Shaping a nanobody against the tail tube protein GTA-gp10

A glutamate sits on a helix of GTA-gp10, a phage tail tube protein from Roseicitreum antarcticum, offering a negative charge beside a largely hydrophobic stretch of surface. Our binder, a 113-residue nanobody, covers both. Every structure here is computed, and every gain or loss in binding is a prediction rather than a measurement.

Target sequence: MGGPNRETVVVTLSDGSALHLRFDINAVCDFEEVMTAGGFDATRELHRMETSVRPTVSAVRAMVYASAREKRPDLTLRHVGDLLRTDGEALVKAAREAMQRAAPDPAPEGEAAEKQTPPNP

Starting nanobody: DVQLQASGGGSVQAGGSLRLSCVASQNVLNEYLVGWYRQVPGSQRERVALIFPGRNFYAGSVEGRFTISRDNAKNSIYLQMNNLKPEDSAVYYCRASSREPYWGQGTQVTVSS

In silico complex, binder last:
Amino acid sequence: MGGPNRETVVVTLSDGSALHLRFDINAVCDFEEVMTAGGFDATRELHRMETSVRPTVSAVRAMVYASAREKRPDLTLRHVGDLLRTDGEALVKAAREAMQRAAPDPAPEGEAAEKQTPPNP
Amino acid sequence: DVQLQASGGGSVQAGGSLRLSCVASQNVLNEYLVGWYRQVPGSQRERVALIFPGRNFYAGSVEGRFTISRDNAKNSIYLQMNNLKPEDSAVYYCRASSREPYWGQGTQVTVSS
């Protein structure tokens, strides 16, 4: 599109099909729900996805699942798990890219503190 | 065992502003996914804004009008709500979650046309 959907990452799977990943507020919440239901600390796992070179398999699965729901609400965690077995490297890379592309524009009004607000505590 | 106290609600005219505050009993801002939800009677709670390390997320209906922020020294998060509309009227809840969710008490926001 003219303003390309810069937040969506398209990954071609080994079977030739495409999966679209977008990490928005709904995806964050879906990720949290999955991780919490599995007994994980969702916030720690989310931070690990952003900063660790070796995220957990559970977090990767949850991230791919959550990020794919906009276009593929039919995928289950089990389906995504199967995809990780065959396409894991590509999916990890795509999930991290989707997270990176979700870095927000500054709050739409450019926030008063968008620059140096030097009120050090 | 995390306690959250929300405040700042009230009645305003459409186009007005309010700032909600949520104070946590302990240091939750670096270890919990925190944010604001709202609920109109008879509906499910709606996600409004979330803080995730390094990022803020907003529901599309409030993008550009609401700003979430935090103050780690005060263990607080805030929701600045500008250009309020009648459809923003709801009980607003703050929430912190890691392994399980903790909810604050709601604070009522009422926007008159």

Residues are numbered sequentially along each chain, not by an antibody scheme. The glutamate is target E32, and the binder meets it with L33 in CDR1, a salt bridge from R95 and a hydrogen bond from S97, both in CDR3. Binder L50, F52, R55 and F57 in CDR2 spread across the neighboring surface, while framework R47 rests against target C29. All changes are in the binder, and each variant is compared with the parent, the best design up to that point.

How does Y32K+L33I+F57I+E100Q compare with the parent? It probably underperforms. Binder Y32 only grazes target T43 and E100 has no steady partner, but L33 lies against target E32, and the F57 ring covers target F23, D24, I25, V28 and A102. The variant cannot be placed reliably. Losing that broad ring may matter, though the four changes cannot be separated.

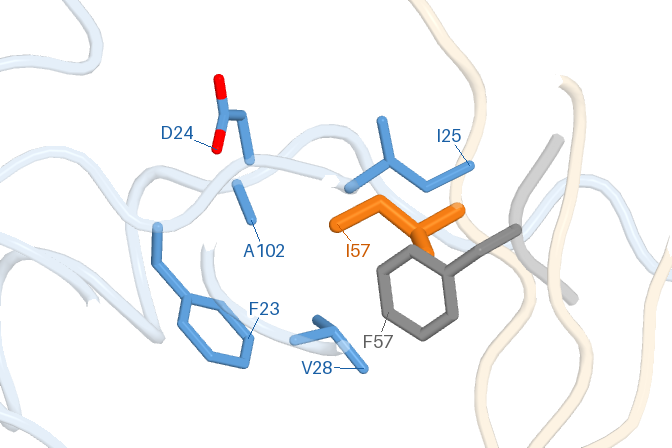
F57I beside target F23, D24, I25, V28 and A102, with the old side chain gray, the new one orange and target residues blue. These views use one predicted model apiece and draw its polar contacts as dashes; the text goes by what most predictions agree on, which may be fewer bonds.

Does binding drop with L33V? Yes, it is predicted to drop. Besides touching target E32, binder L33 makes a backbone hydrogen bond to target T43. With valine, no dependable binding arrangement emerges. A shorter side chain that branches next to the backbone may lack the reach or shape this spot needs.

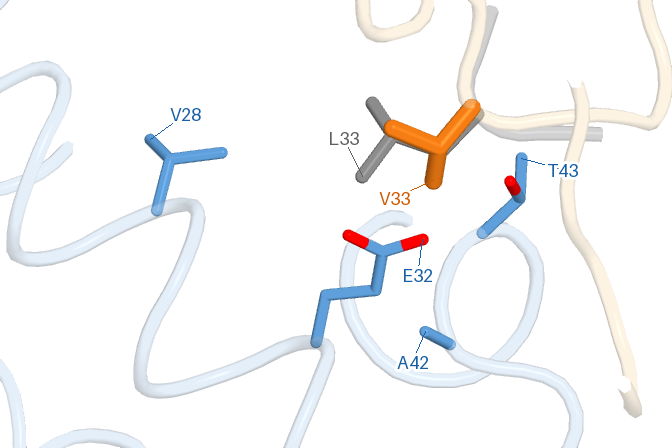
L33V near target V28, E32, A42 and T43.

Is L33Y+L50R+F52A+R95Q a poorer binder than the parent? Yes, poorer by prediction. The changes remove the salt bridge to target E32, put a charge where leucine meets target I25, and strip away the ring that touches target L46, H47, E50 and M99. A bulky tyrosine also replaces binder L33. Any of these could explain why the modelled complex is uncertain.

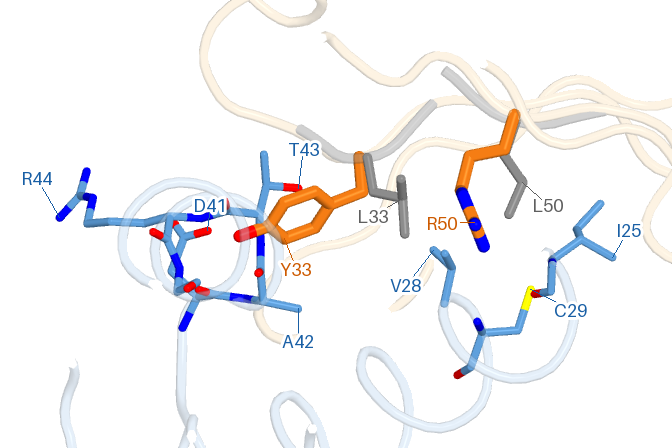
L33Y and L50R, overlaid on the parent's pose, near target I25, V28, C29 and T43.

Does L50Q+F52I+S98D+E100K hold the target more firmly? No, less firmly, according to the prediction. A polar glutamine replaces the leucine against target I25, and aspartate replaces a serine that skims target T36, F40 and D41. Both look unfavorable, the second because it could repel D41. With binder F52 and E100 also changed and no trustworthy structure, these remain guesses.

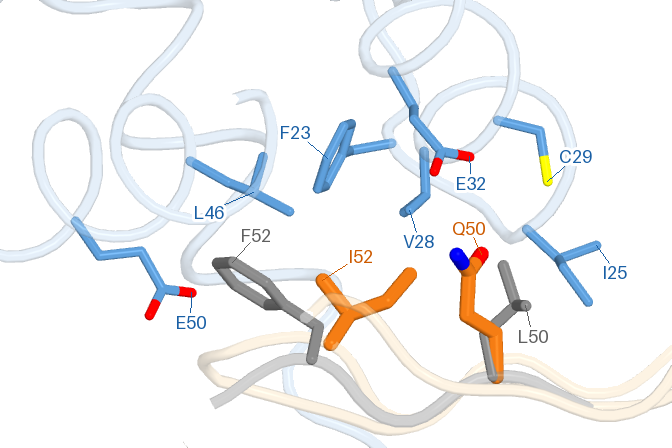
F52I and L50Q, overlaid on the parent's pose, near target I25, V28, E32 and L46.

Is L33E+F57I+A59M+S98Y positive, negative or null for affinity? Negative, most likely. Glutamate at binder position 33 would face target E32, like charge against like charge, and the F57 ring is again removed. Binder A59 and S98, both at the fringe of the interface, grow much larger. The model finds no convincing fit, and no one change can be blamed.

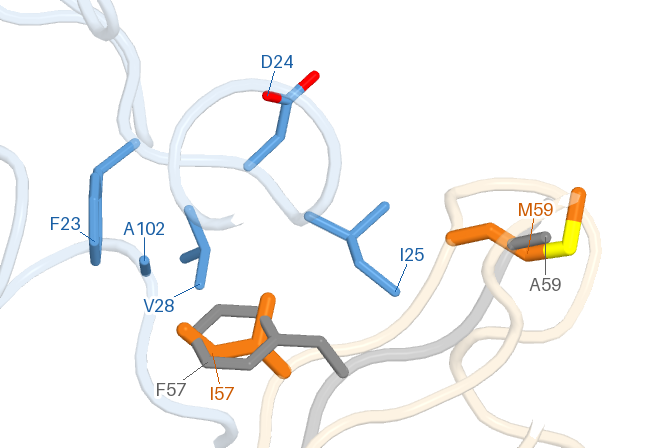
F57I and A59M near target F23, D24, I25, V28 and A102.

Does Y32T+L33W+R55G+E100S give better affinity than the parent has? No, predicted affinity is poorer. Glycine gives up everything binder R55 supplies: a salt bridge to target E50, a hydrogen bond to the backbone of target M99, and contact with target A102 and A103. Tryptophan may also crowd position 33. The variant's placement is too uncertain to tell these effects apart.

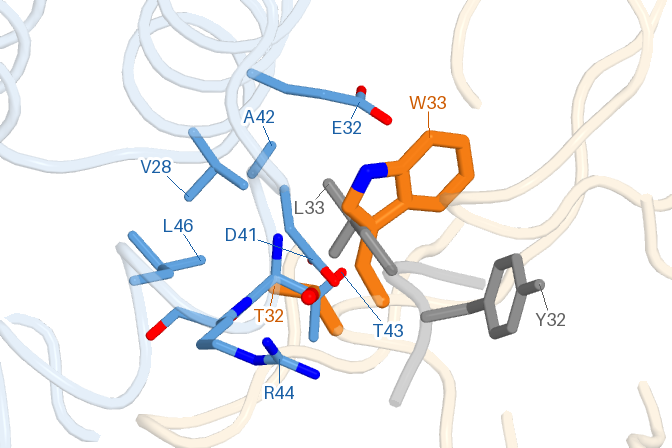
L33W and Y32T, overlaid on the parent's pose, near target V28, E32, T43 and L46.

How does P53L measure up to the parent? It probably outperforms it. Binder P53 merely brushes target H47 and E50, whereas leucine settles against target L46 and H47. Binder R55 also gains a hydrogen bond to the backbone of target Q100. The longer hydrophobic side chain seems to reach helix surface that proline leaves unused. P53L is carried forward.

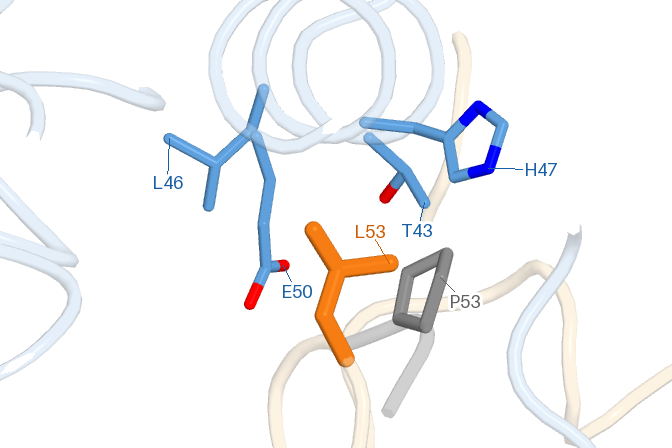
P53L beside target T43, L46, H47 and E50.

Does binding fall with F52V? No, it is predicted to climb. In this parent, binder F52 touches target V28, T43 and L46, and valine keeps only L46. The binder shifts, so that its L50 gains contact with target V28 while its L33 loses it. The contacts alone do not explain the gain, though a smaller residue may let CDR2 sit more comfortably. F52V joins the parent.

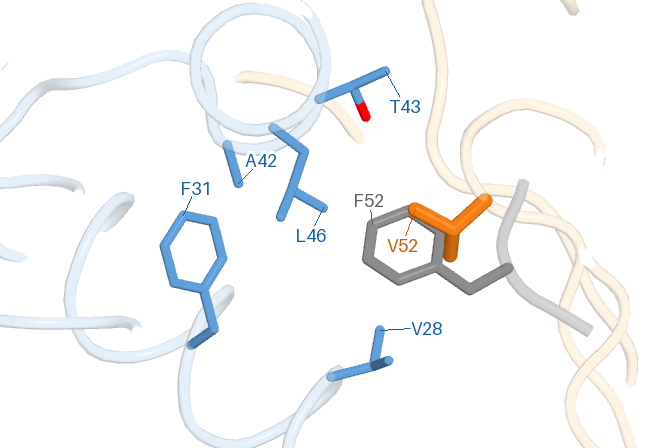
F52V near target V28, F31, T43 and L46.

Does L33I+S98I make a poorer binder? Yes, a far poorer one in the prediction. Binder I33 still touches target E32, but the backbone hydrogen bond to target T43 is gone. Binder I98 presses a hydrophobic group against the charged target D41, and neighboring R99 loses its hydrogen bond to the backbone of target G39. Either change could be responsible.

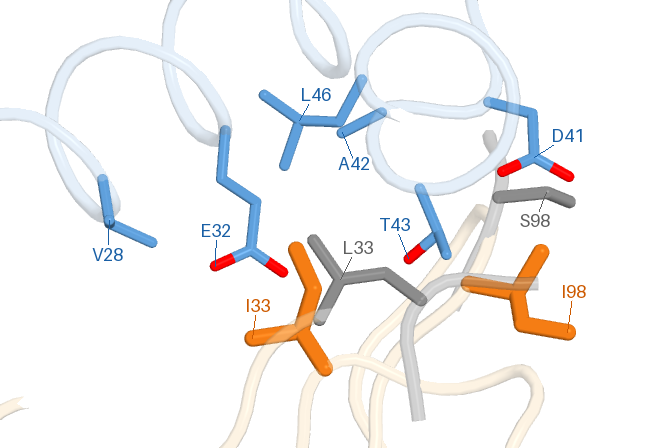
L33I and S98I near target E32, D41, T43 and L46.

Is the target bound more firmly with S98N? No, it is expected to be bound less firmly. Serine lightly touches target T36, F40, D41 and A42, and asparagine is just as marginal against D41, A42 and T43. Binder V52 also loses contact with target L46, so the cost may arise away from the change itself.

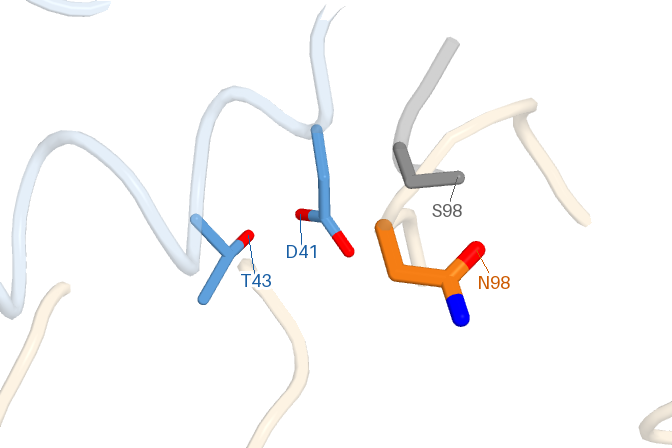
S98N beside target D41 and T43.

Would you rate L33Y as positive, negative or null for affinity? Most likely negative, and strongly so. The parent's leucine fits against target E32 with its backbone bonded to target T43, while tyrosine yields no credible complex. Since valine also does worse here, the position seems to need leucine's particular size and shape.

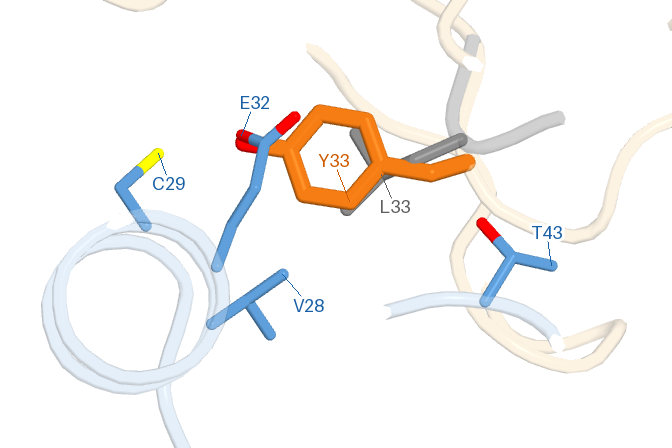
L33Y, overlaid on the parent's pose, near target V28, C29, E32 and T43.

Does L50N improve affinity? No, predicted affinity is far poorer. Binder L50 now lies against both I25 and V28 of the target, and with asparagine the model cannot settle on a binding position. An amide would give up water to meet side chains that offer no hydrogen bonds in return, which suggests a need for hydrophobic character here.

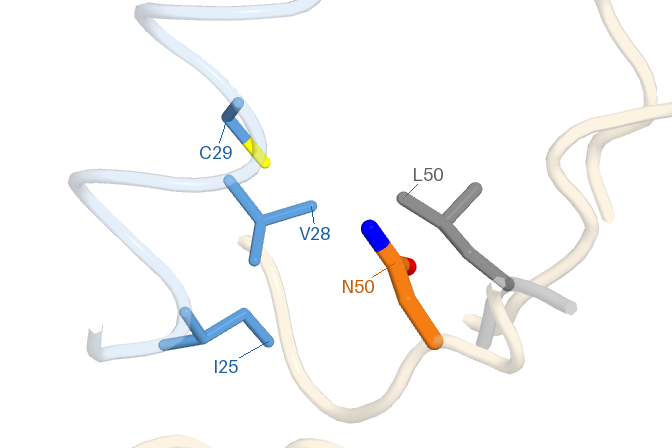
L50N beside target I25, V28 and C29.

How does G54Q+R55Y fare against the parent? It probably does better. Binder G54 has no steady contact, but glutamine hydrogen-bonds to target E50 and touches target P104. Tyrosine gives up arginine's salt bridge and its hydrogen bonds to target M99, Q100 and A102. Instead it hydrogen-bonds to E50 and nestles among target F23, L46, M99, A102 and A103.

The binder also shifts, bringing its E31 backbone, V52 and L53 to target T43, while L50, L53 and F57 lose target V28, E50 and A102, respectively. A ring with a polar tip plausibly suits this hydrophobic pocket with an acidic edge, but the credit belongs to the pair. Both changes are kept.

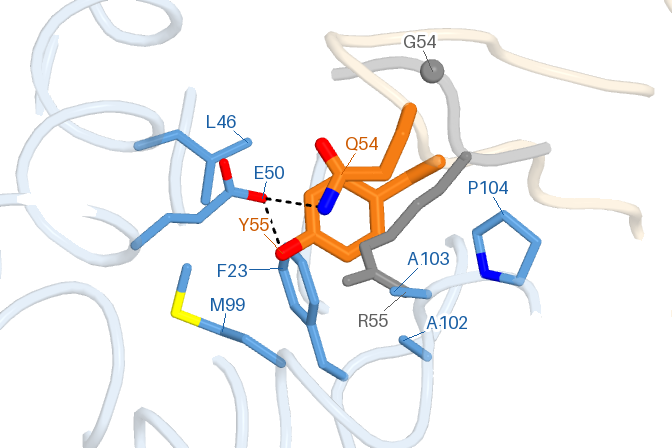
R55Y and G54Q, with the old binder overlaid on the new pose, near target F23, L46, E50, M99 and P104.

Does binding drop with N56R+A59V+S98N+R99L? No, the prediction has it rising. Binder position 56 still has no steady partner, and positions 59 and 98 still only skim target I25 and D41. The clearest difference is at 99. Arginine hydrogen-bonds to the backbone of target G39 and touches D41, but sits near the like charge of target R44, whereas leucine rests on target F40.

Trading that repulsion for hydrophobic contact may help, especially as S98N alone fares worse in an earlier parent. However, the pose shifts and R99L is not isolated. All four changes enter the parent.

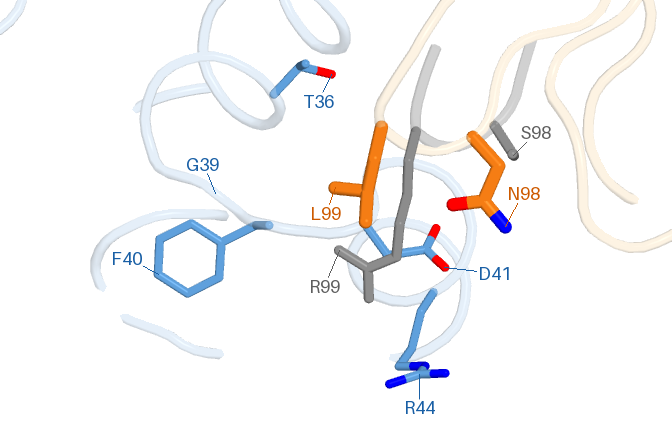
R99L and S98N near target G39, F40, D41 and R44.

Is F57M+N98Y a poorer binder than the parent? Yes, it is predicted to be much poorer. Flexible methionine replaces the flat ring covering target F23, D24, I25 and V28, and a large tyrosine replaces a slight contact with target D41. No reliable structure results, so lost packing and crowding both remain possible causes.

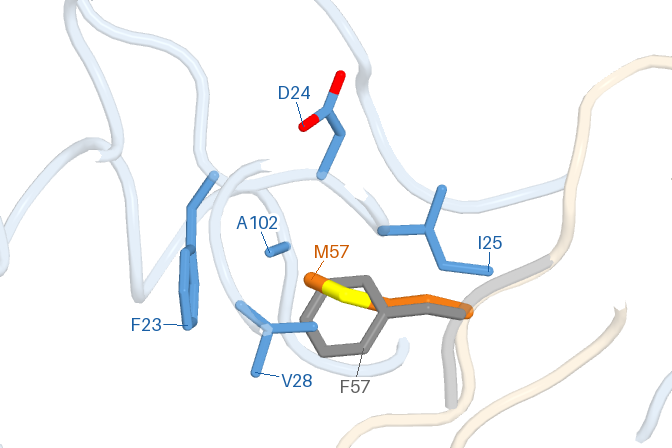
F57M, overlaid on the parent's pose, near target F23, D24, I25 and V28.

Does Y32F+L33K+V52P+L99F grip the target more firmly? No, far less firmly in the prediction. Lysine might seem a natural partner for target E32, but binder R95 already pairs with that charge. Proline could distort the backbone where valine meets target T43 and L46, and rings change beside target T43 and F40. The binder's position becomes uncertain, leaving the cause unresolved.

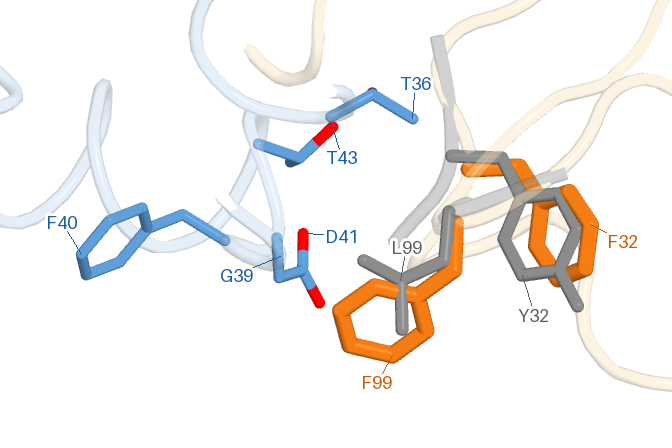
L99F and Y32F, overlaid on the parent's pose, near target F40, D41 and T43.

For affinity, is L33I+L53G positive, negative or null? Probably negative. Isoleucine keeps the contact with target E32, but glycine abandons leucine's contacts with target T43, L46 and H47. Binder L99 also comes away from target F40. Emptying position 53 fits the earlier benefit of filling it, though L33I may share the blame.

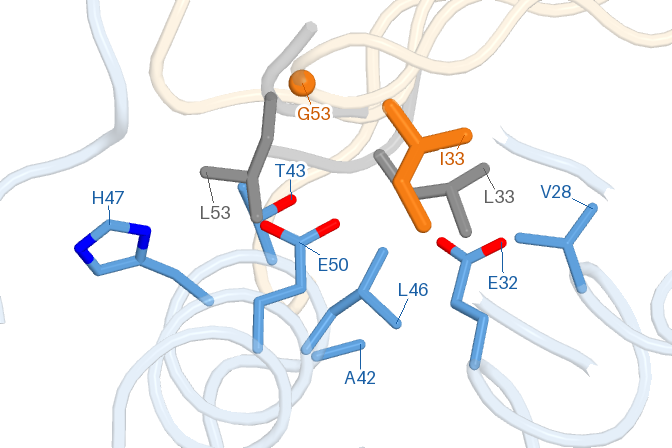
L53G and L33I near target E32, T43, L46 and H47.

Does L50D+N98R bring better affinity? No, the computed affinity is far poorer. Arginine could in principle pair with target D41, but aspartate puts a charge against hydrophobic target I25, and no believable complex forms. The earlier result with L50N makes position 50 the likelier cause.

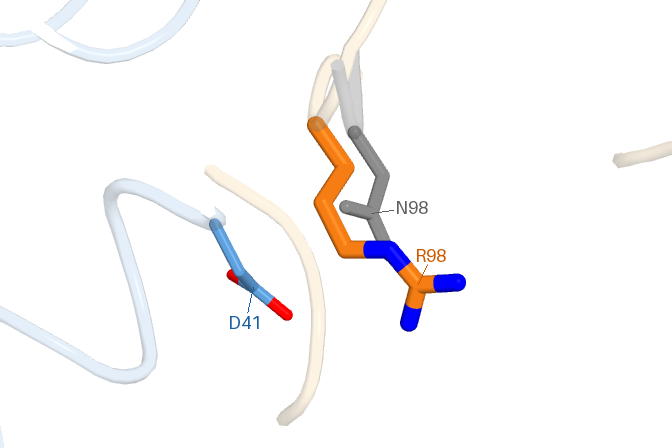
N98R beside target D41.

How does F57Y compare with the parent? It probably falls short. Tyrosine keeps target D24, I25 and V28 and gains A102, but loses F23. Elsewhere, the backbone hydrogen bond to target T43 passes from binder E31 to L33, and binder L99 gains target D41. Binder Q54 loses target P104, and Y55 loses target F23. The added hydroxyl seems to unsettle packing around F23 for both rings.

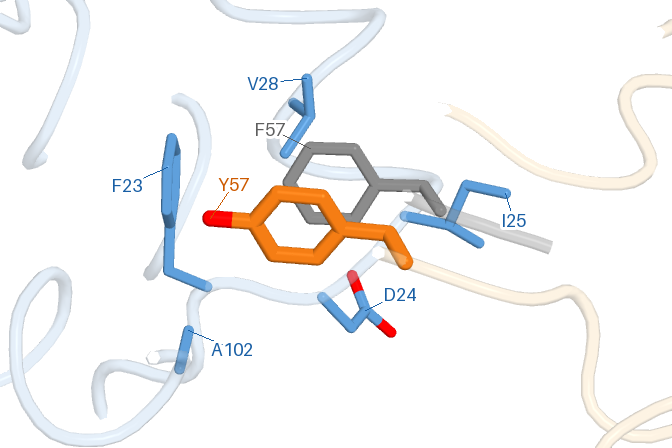
F57Y beside target F23, D24, I25, V28 and A102.

The best design carries F52V+P53L+G54Q+R55Y+N56R+A59V+S98N+R99L. It is predicted to bind far better than the starting nanobody, and its interface is modelled with confidence.

Final nanobody: DVQLQASGGGSVQAGGSLRLSCVASQNVLNEYLVGWYRQVPGSQRERVALIVLQYRFYVGSVEGRFTISRDNAKNSIYLQMNNLKPEDSAVYYCRASNLEPYWGQGTQVTVSS

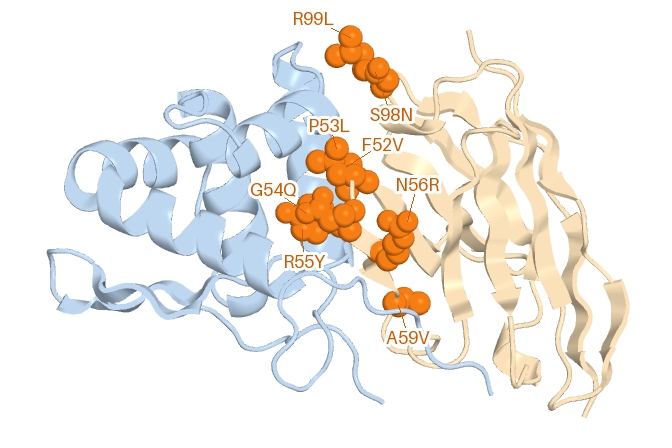
The whole final complex, with the target pale blue, the binder pale orange and side chains that differ from the start as orange spheres.

What does this target want? The predictions favor a mostly hydrophobic CDR2. That means leucine at binder position 50 against target I25, a compact valine at 52 and leucine at 53 along target T43 and L46, and phenylalanine at 57 over target F23 to V28. Binder Q54 and Y55 together answer target E50 with hydrogen bonds while the ring fills the pocket beside it.

Around target E32, the favored design keeps binder L33, R95 and S97, although the last two are never changed alone. Binder E31 bonds through its backbone to target T43, and framework R47 meets target I25, N26 and C29. Leucine at binder position 99 covers target F40, with support only from a combined variant.

The predictions argue against polar or charged residues at binder position 50, an empty position 53, and replacing L33 or F57, even with close relatives. Bulky residues at 98 also deserve caution, though they appear only alongside other changes.